# Mutating a nanobody against a bacterial HIT domain-containing protein

The target is a bacterial HIT domain-containing protein: MVRLAEAADTDGPLLGHLMLVAQKMAAKLGLSNGFRLVINNGRHAGESVPHLHIHLLAGRPMQWPPG

The starting nanobody, numbered sequentially like the target, is: EVQLVESGGGTVQPGGSLRLSCEVSGTIDDDYIMGWDRQAPGKQRELVATISDDGDIDYADSVKGRFAISRDKDKNTVYLEMNNLKPEDTAVYYCDVYIFNRELGILSLSWGQGTQVTVSS

Predicted starting complex, target first:
């Protein structure tokens, strides 16, 4: 899967597992103060690699709005 | 930036065995989970088995006791040994790798082109 916008409905279980892997990685890293998940879809969102990526941001207070 | 090379698919009779392998090219210095999923015609993709770099293993209920996942850390290769195959195991099997880069905070997912496993009765 190159990007989220190209997902088919039949990819739902795979995408669900991807979210659970992110949760398990956050737990493994001890991110009890919170974390942010970011998926950059498309050029204006900052997609730089043509494979689905989730950015896991943590370890500091984060600003709103993003971007 | 990893590439996946799958092998071992094919056609077998019910009760037969196959061994799938998937080699992940490139250097993996990060935490990772490798695994297999499958998709039969007209069905959603189903997670089959995973193995983490820590050795934690999970199986779908439908394959427990029949399939075994393993890996060779030296070669960044994951194997799926499939025993006592049944017609309902017929599907395209995909190798997956989840790589977490701690420095960049990036979780990426890659999968191969898939390999056909056919169990004909």
């Amino acid at each position: 899967m190159v990007r989220l916008a190209e997902a088919a409905d039949t990819d739902g279980p795979l995408l669900g597992h991807l979210m659970l892997v992110a949760q398990k990685m956050a737990a493994k890293l001890g991110l009890s103060n919170g974390f942010r998940l970011v998926i950059n879809n498309g050029r204006h969102a900052g997609e730089s690699v043509p494979h689905l990526h989730i950015h896991l941001l943590a370890g500091r207070p984060m600003q709103w709005p993003p971007g | 930036e990893v590439q996946l090379v799958e092998s071992g698919g094919g056609t077998v009779q019910p009760g037969g065995s196959l061994r799938l392998s998937c080699e992940v090219s490139g250097t993996i210095d990060d935490d990772y989970i490798m695994g297999w999923d499958r998709q039969a015609p007209g069905k959603q993709r189903e997670l089959v088995a995973t193995i983490s770099d820590d050795g934690d293993i999970d199986y779908a209920d439908s394959v427990k006791g029949r399939f075994a996942i393993s890996r060779d850390k030296d070669k960044n290769t994951v194997y799926l040994e499939m025993n006592n195959l049944k017609p309902e195991d017929t599907a395209v099997y995909y190798c997956d790798v989840y790589i977490f880069n701690r420095e960049l905070g990036i979780l990426s997912l890659s999968w191969g082109q898939g390999t056909q496993v056919t169990v004909s009765s």

All structures and binding outcomes here are computed predictions, not measurements.

1. Problem: The starting nanobody is the first parent, the design to beat. With its arginine 102 and leucine 107 both changed to phenylalanine, is predicted binding tightened or loosened? Solution: Loosened, by the look of it, so the parent stays. Binder Arg102 lies against target Leu29, and binder Leu107 sits among target Leu18, Val21 and Ala22. A ring may fit poorly at either site, but the mutant cannot be placed reliably enough to tell.

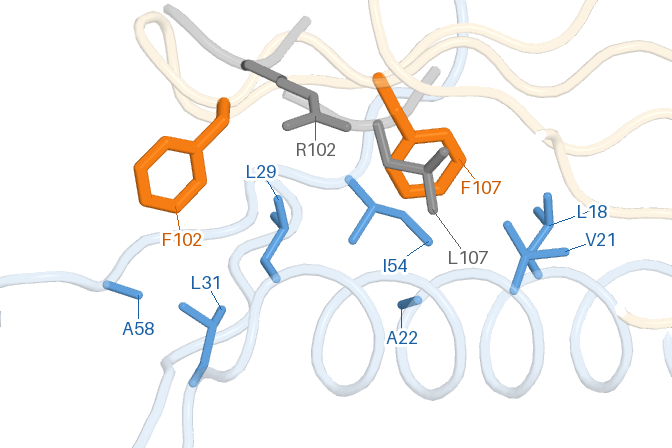
Leucine 107 and arginine 102 to phenylalanine, with old side chains gray, new ones orange, and target residues, including Leu18, Val21 and Leu29, blue. Only one of the repeated predictions is pictured each time, with dashes for its possible hydrogen bonds; the discussion ignores those that don't recur across predictions.

2. Problem: How would aspartate 31 to methionine, serine 52 to aspartate and leucine 109 to proline change engagement with the target? Solution: They strengthen predicted engagement, and this mutant becomes the parent. The binder shifts, and its residue 31 gives up a salt bridge to target Lys28, while Asp52 grazes target His17. Pro109 meets target His51, replacing leucine's contacts with target Leu14 and Leu18 and its backbone hydrogen bond to Leu52. Binder Tyr32 now reaches target Val21 and Met25. The new seating may outweigh the losses, though no single mutation can be credited.

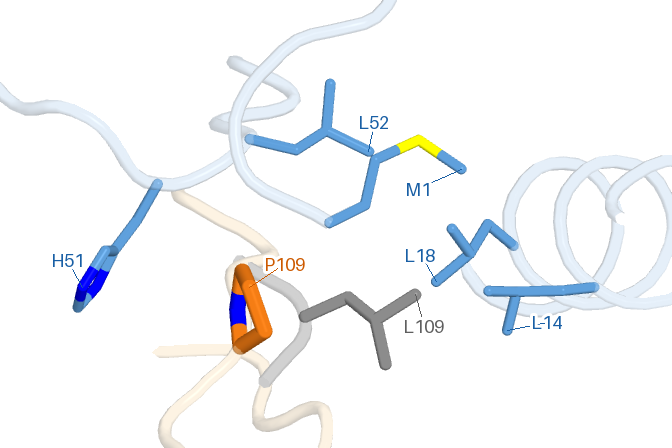
Leucine 109 to proline, with target Leu14, Leu18, His51 and Leu52.

3. Problem: Do aspartate 53 to glutamine and leucine 107 to arginine damage the interface? Solution: Yes, predicted binding suffers greatly. In the parent, Asp53 pairs with target Lys24, and Leu107 nestles against target Leu18, Val21 and Ile54. The mutant has no dependable model, but removing a charge pair and pushing a charge into a greasy patch are both plausible costs.

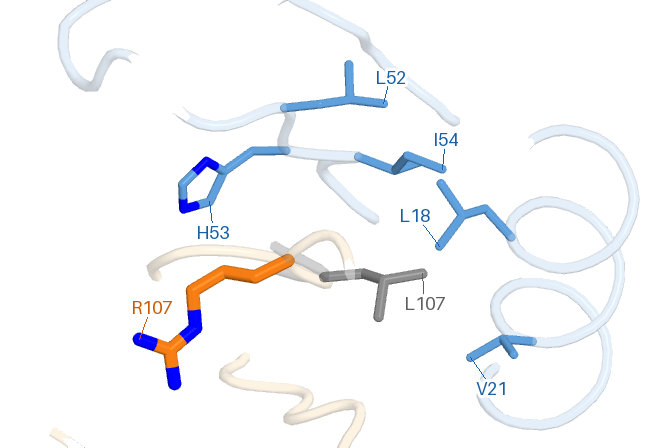
Leucine 107 to arginine, with target Leu18, Val21 and Ile54.

4. Problem: With tyrosine 32 to phenylalanine and phenylalanine 100 to leucine, is modelled binding tightened or loosened? Solution: Much loosened, it appears. The parent's Tyr32 rests on target Val21 and Met25, and its Phe100 on target Met25 and Leu56. Both mutations look conservative, yet the mutant's placement becomes uncertain. The hydroxyl at 32 or the broad ring at 100 may matter.

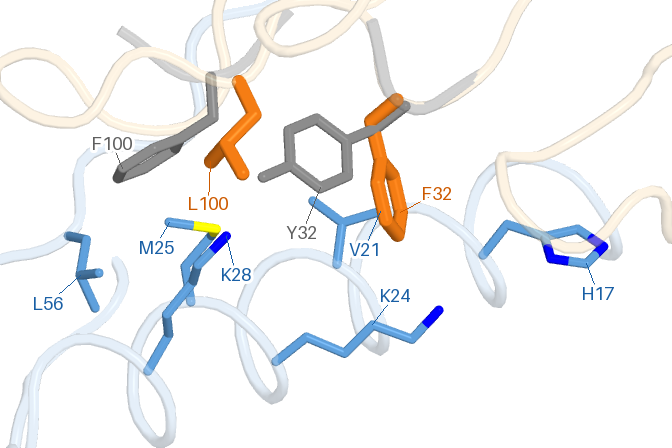
Tyrosine 32 to phenylalanine and phenylalanine 100 to leucine, laid onto the parent's pose, with target Val21, Met25 and Leu56.

5. Problem: How would tyrosine 98 to histidine and phenylalanine 100 to asparagine change engagement? Solution: They sharply weaken predicted engagement. The parent's two rings cover target Leu14, Leu18, Met25 and Leu56. Smaller, more polar side chains probably cover this nonpolar surface badly, although no trustworthy complex emerges to confirm it.

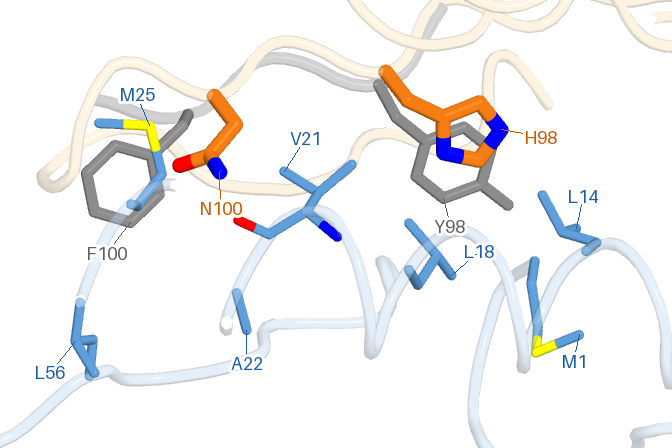
Tyrosine 98 to histidine and phenylalanine 100 to asparagine, laid onto the parent's pose, with target Leu14, Leu18, Met25 and Leu56.

6. Problem: Can you tell whether tyrosine 32 to isoleucine and leucine 104 to valine damage the interface? Solution: No damage is predicted: binding benefits greatly, and this mutant becomes the parent. Neither new side chain holds a steady contact, whereas Tyr32 touches target Val21 and Met25 before the change. The binder shifts again. Its Ile33 leaves target Leu14, His17 and Leu18, while its Arg45 meets target Leu14, its Leu47 meets target His17, and its Asp52 forms a salt bridge with target Lys24. The benefit therefore seems indirect.

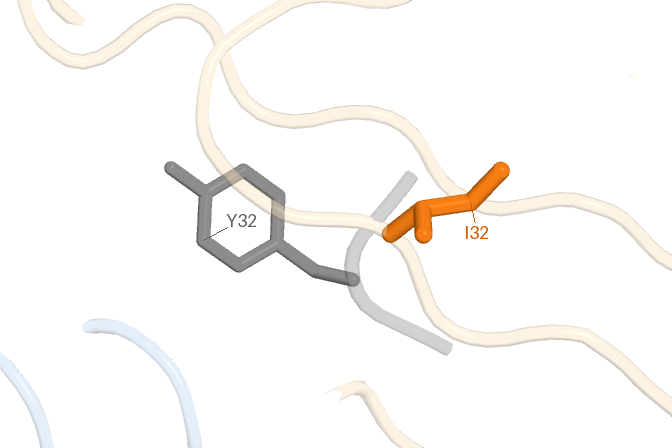
Tyrosine 32 to isoleucine, with the old binder laid onto the new pose and no target residue near enough to draw.

7. Problem: With methionine 31 to lysine and isoleucine 106 to valine, is predicted binding tightened or loosened? Solution: Seemingly neither, so the parent is kept. Binder residue 31 retains target Met25 but loses Lys28, and the shorter Val106 retains target His53 but loses His55. Those lost contacts appear to contribute little.

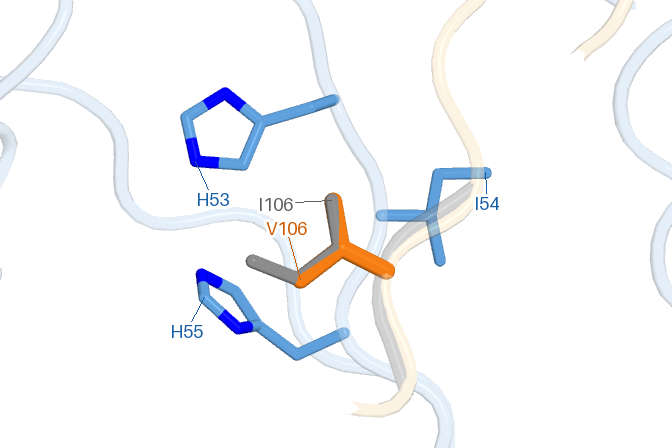
Isoleucine 106 to valine, with target His53, Ile54 and His55.

8. Problem: How would glycine 105 to tryptophan and serine 110 to asparagine change engagement? Solution: They greatly weaken it in the prediction. The parent's Gly105 makes a backbone hydrogen bond with target Leu56, and its Ser110 only brushes target His51. With no reliable arrangement for the mutant, the contacts cannot say which mutation is responsible.

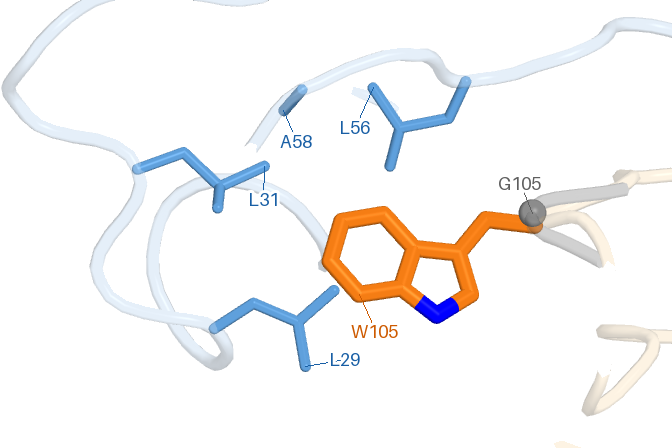
Glycine 105 to tryptophan, with target Leu29, Leu31, Leu56 and Ala58.

9. Problem: Do methionine 31 to isoleucine and proline 109 to valine harm the interface? Solution: Yes, binding is expected to suffer badly. Ile31 loses methionine's contacts with target Met25 and Lys28. The parent's Pro109 touches target Leu18 and Leu52, and its backbone hydrogen-bonds to target His51; valine keeps only Leu18. New contacts elsewhere, including a backbone bond from binder Arg45 to target Thr10, apparently do not compensate.

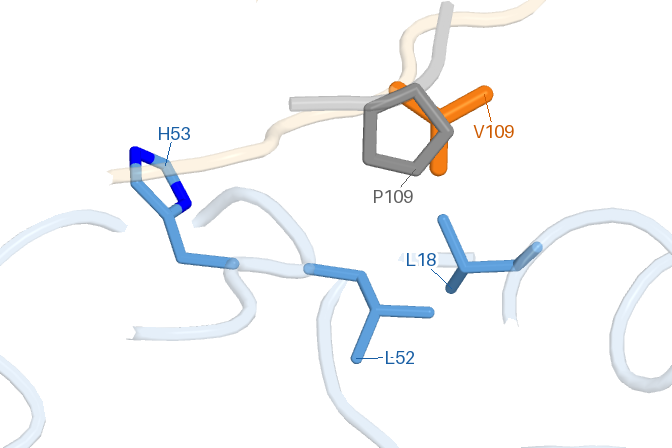
Proline 109 to valine, with target Leu18, Leu52 and His53.

10. Problem: With tyrosine 98 to glutamine and phenylalanine 100 to tyrosine, is computed binding tightened or loosened? Solution: Loosened, by the look of it. Binder Tyr98 hydrogen-bonds to target His17 and lies across His17, Leu18 and Val21. Glutamine loses that bond and the Leu18 contact, and binder Trp111 parts from target Met1. Tyr100 keeps phenylalanine's partners, which points toward position 98 without clearing the added hydroxyl at 100.

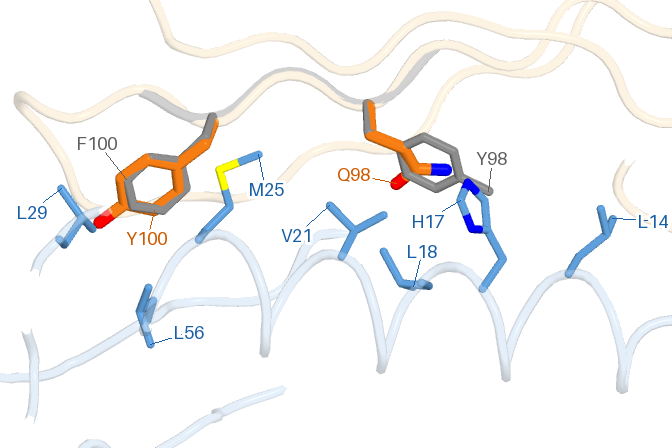
Tyrosine 98 to glutamine and phenylalanine 100 to tyrosine, with target His17, Leu18, Met25 and Leu29.

11. Problem: How would isoleucine 33 to leucine and leucine 107 to phenylalanine change engagement? Solution: They weaken modelled engagement severely. Binder Ile33 sits against target Val21 and Met25, whereas leucine only skims His17 and Val21. Phe107 keeps the backbone bond to target Ile54 and touches Ala22 and Ile54, but loses Leu18 and Val21. Both sites stay hydrophobic, so shape probably matters as well.

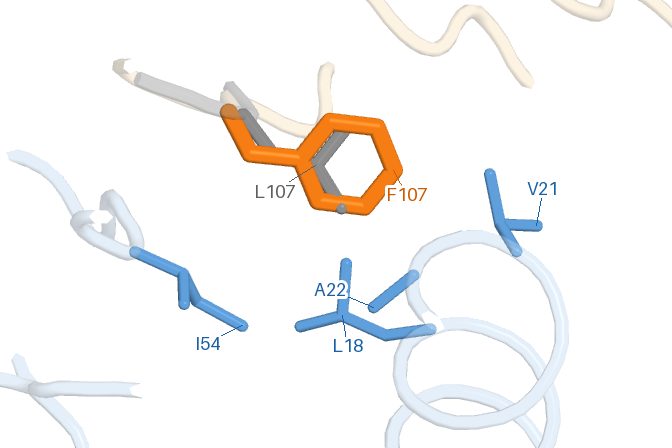
Leucine 107 to phenylalanine, with target Leu18, Val21, Ala22 and Ile54.

12. Problem: Would isoleucine 33 to proline and tyrosine 98 to lysine damage the interface? Solution: Yes, predicted binding suffers heavily. Pro33 trades target Met25 for His17. Lys98 still hydrogen-bonds to target His17 and reaches Leu18 and Val21, so the contacts explain little of so large a loss. Lysine may bring charge too near nonpolar surface, or proline may strain the binder's backbone.

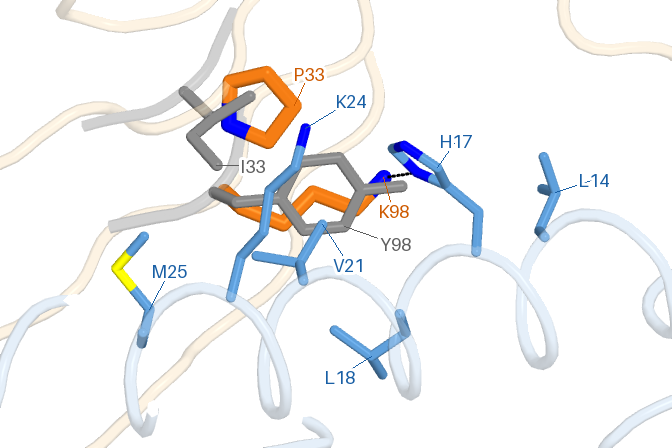
Tyrosine 98 to lysine and isoleucine 33 to proline, with target His17, Leu18, Val21 and Met25.

13. Problem: With aspartate 52 to methionine and proline 109 to leucine, is predicted binding tightened or loosened? Solution: Greatly loosened, it seems. Neutral methionine cannot make aspartate's salt bridges to target Lys24 and Lys28, and binder Asp54 loses its own bridge to Lys28. Leu109 makes only glancing contacts and lacks the bond to target His51. Either set of losses could be costly.

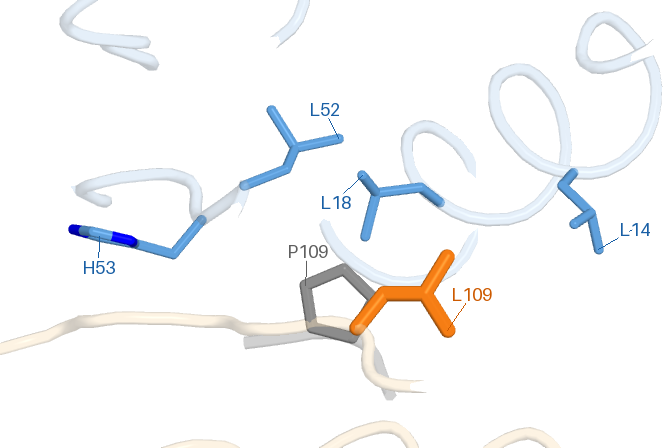
Proline 109 to leucine, with target Leu14, Leu18 and Leu52.

14. Problem: How would phenylalanine 100 to isoleucine and serine 108 to alanine change engagement? Solution: They are predicted to weaken it greatly. The parent's Phe100 spans target Met25, Leu29 and Leu56, while its Ser108 hardly reaches target Leu52 and His53. The missing ring is the likelier cause, though the mutant's position is too uncertain to check.

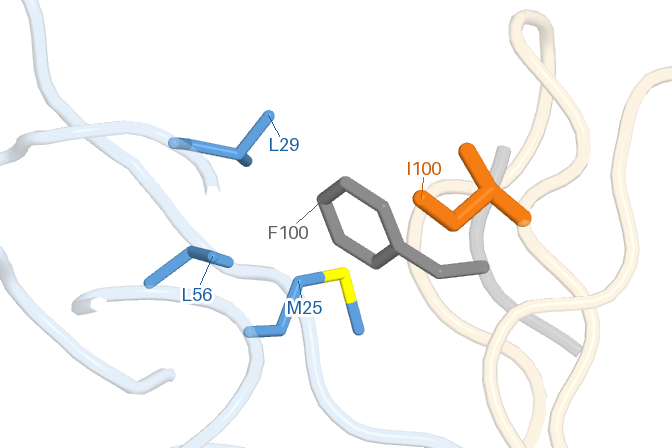
Phenylalanine 100 to isoleucine, with target Met25, Leu29 and Leu56.

15. Problem: Do methionine 34 to leucine, isoleucine 57 to glutamate and glycine 105 to tryptophan damage the interface? Solution: Yes, computed binding suffers badly, and no convincing complex forms. Of these binder residues, only Gly105 steadily contacts the target in the parent, through its backbone bond to Leu56. The other mutations might disturb the nanobody's own structure, but the contacts leave the cause open.

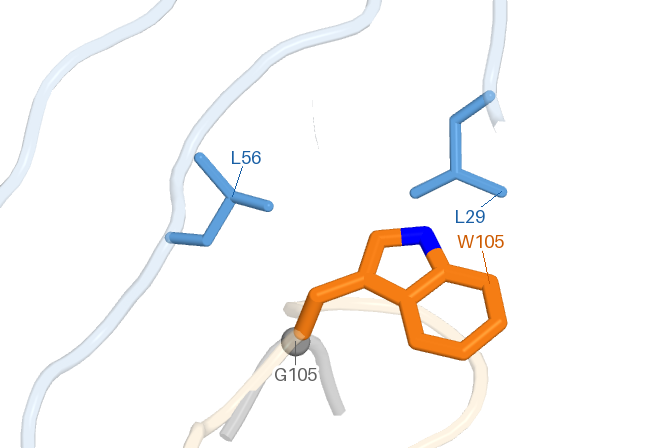
Glycine 105 to tryptophan, with target Leu29 and Leu56.

16. Problem: With phenylalanine 100 to tyrosine and proline 109 to isoleucine, is modelled binding tightened or loosened? Solution: Much loosened, by the look of it. Tyr100 keeps target Met25 and Leu29 but loses Leu56, and Ile109 keeps target Leu18 but loses Leu52 and His51. Binder Ser108 gains target His53, while binder Asp52 loses its bridge to target Lys24. The damage appears spread across the interface.

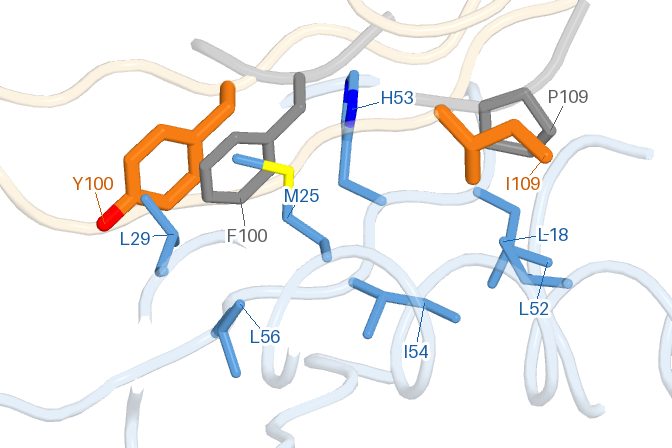
Proline 109 to isoleucine and phenylalanine 100 to tyrosine, with target Leu18, Met25, Leu52 and Leu56.

17. Problem: How would leucine 107 to glycine and serine 108 to glycine change engagement? Solution: They sharply weaken predicted engagement, leaving no credible placement. Glycine removes the side chain that Leu107 sets among target Leu18, Val21 and Ala22. Consecutive glycines probably also slacken the stretch of backbone that pairs with target Ile54.

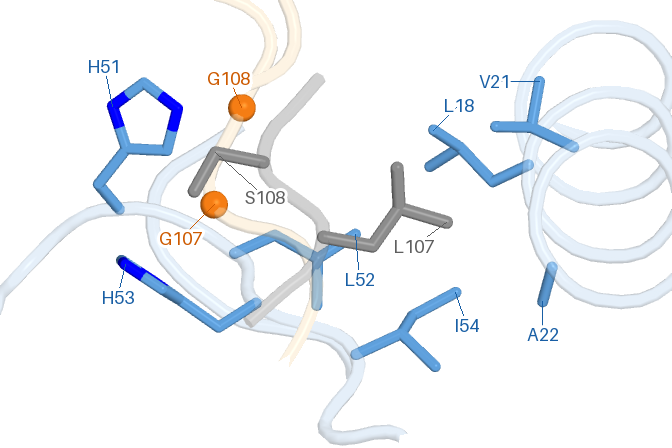
Leucine 107 and serine 108 to glycine, with target Leu18, Val21, Ala22 and Ile54.

18. Problem: Would aspartate 96 to asparagine and proline 109 to alanine damage the interface? Solution: Yes, binding is expected to suffer greatly. Asn96 loses a faint contact with target Leu14, and Ala109 only grazes proline's partners, target Leu18, His51 and Leu52. Binder Asp37 and Gln44 pick up target Leu14 and Thr10 respectively, seemingly too little to offset the loss. Proline's ring may supply both fit and stiffness, though it is never changed alone.

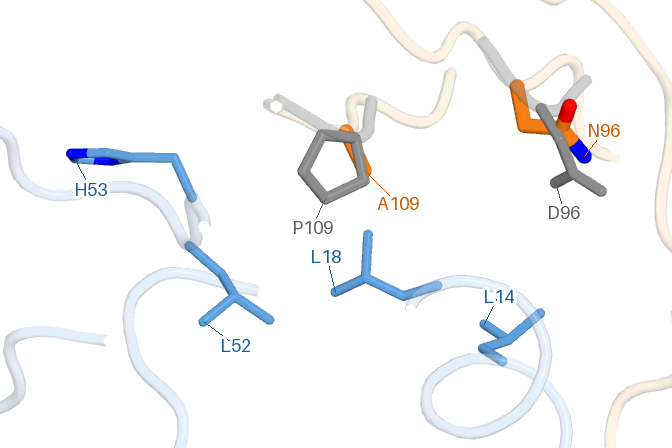
Proline 109 to alanine and aspartate 96 to asparagine, with target Leu14, Leu18 and Leu52.

19. Problem: With isoleucine 99 to threonine and glycine 105 to tryptophan, is predicted binding tightened or loosened? Solution: Tightened, by the look of it, and both mutations are kept. Trp105 preserves the backbone bond to target Leu56 and adds a broad ring against target Leu29, Leu31 and Leu56. Binder residue 99 has no lasting target contact before or after. The new hydrophobic cover is a plausible source of the gain, but the same tryptophan appears in mutants 8 and 15. Either its companions there do the harm, or Thr99 helps it here.

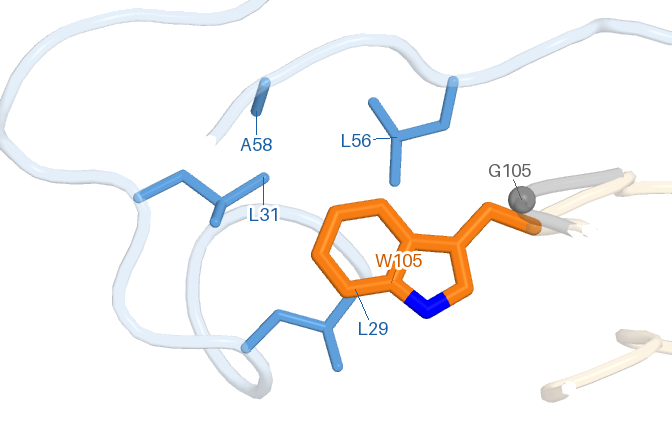
Glycine 105 to tryptophan, with target Leu29, Leu31, Leu56 and Ala58.

Mutant 19 is the best design overall, with a confidently modelled interface and far better predicted binding than the start. It carries aspartate 31 to methionine, serine 52 to aspartate and leucine 109 to proline from mutant 2, tyrosine 32 to isoleucine and leucine 104 to valine from mutant 6, and its own isoleucine 99 to threonine and glycine 105 to tryptophan.

Its sequence is: EVQLVESGGGTVQPGGSLRLSCEVSGTIDDMIIMGWDRQAPGKQRELVATIDDDGDIDYADSVKGRFAISRDKDKNTVYLEMNNLKPEDTAVYYCDVYTFNREVWILSPSWGQGTQVTVSS

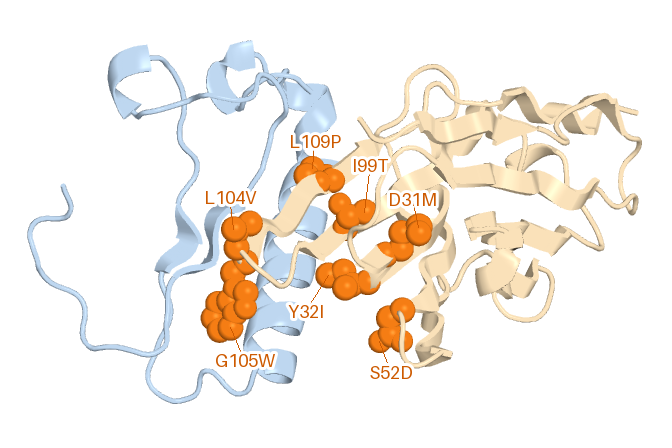
The final complex, with the target pale blue, the binder pale orange, and side chains that differ from the start as orange spheres.

Against this target, the predictions favor a binder whose third variable loop, CDR3, covers the hydrophobic face of the target's helix while pairing backbone to backbone with target Ile54 and Leu56. Binder position 98 suits tyrosine, which combines a ring over target Leu18 and Val21 with a hydrogen bond to His17. Position 100 suits phenylalanine, spanning target Met25, Leu29 and Leu56. Position 107 suits leucine, among target Leu18, Val21 and Ala22, and position 109 suits proline, beside target Leu18, His51 and Leu52. Tryptophan at 105, at least alongside Thr99, extends the cover to target Leu31.

Around that core, the predictions favor binder Ile33 against target Val21, and aspartates at binder positions 52 to 54 facing target Lys24 and Lys28. Binder positions 31 and 106 appear to tolerate some change.

The predictions disfavor mutants that shrink the rings at 98 and 100 or make them more polar, put a ring, a charge or glycine at 107, replace Pro109, or neutralize the acidic patch. Because every mutation here comes with at least one other, these preferences are inferences, and a side chain that fares poorly in one combination may deserve a test in another.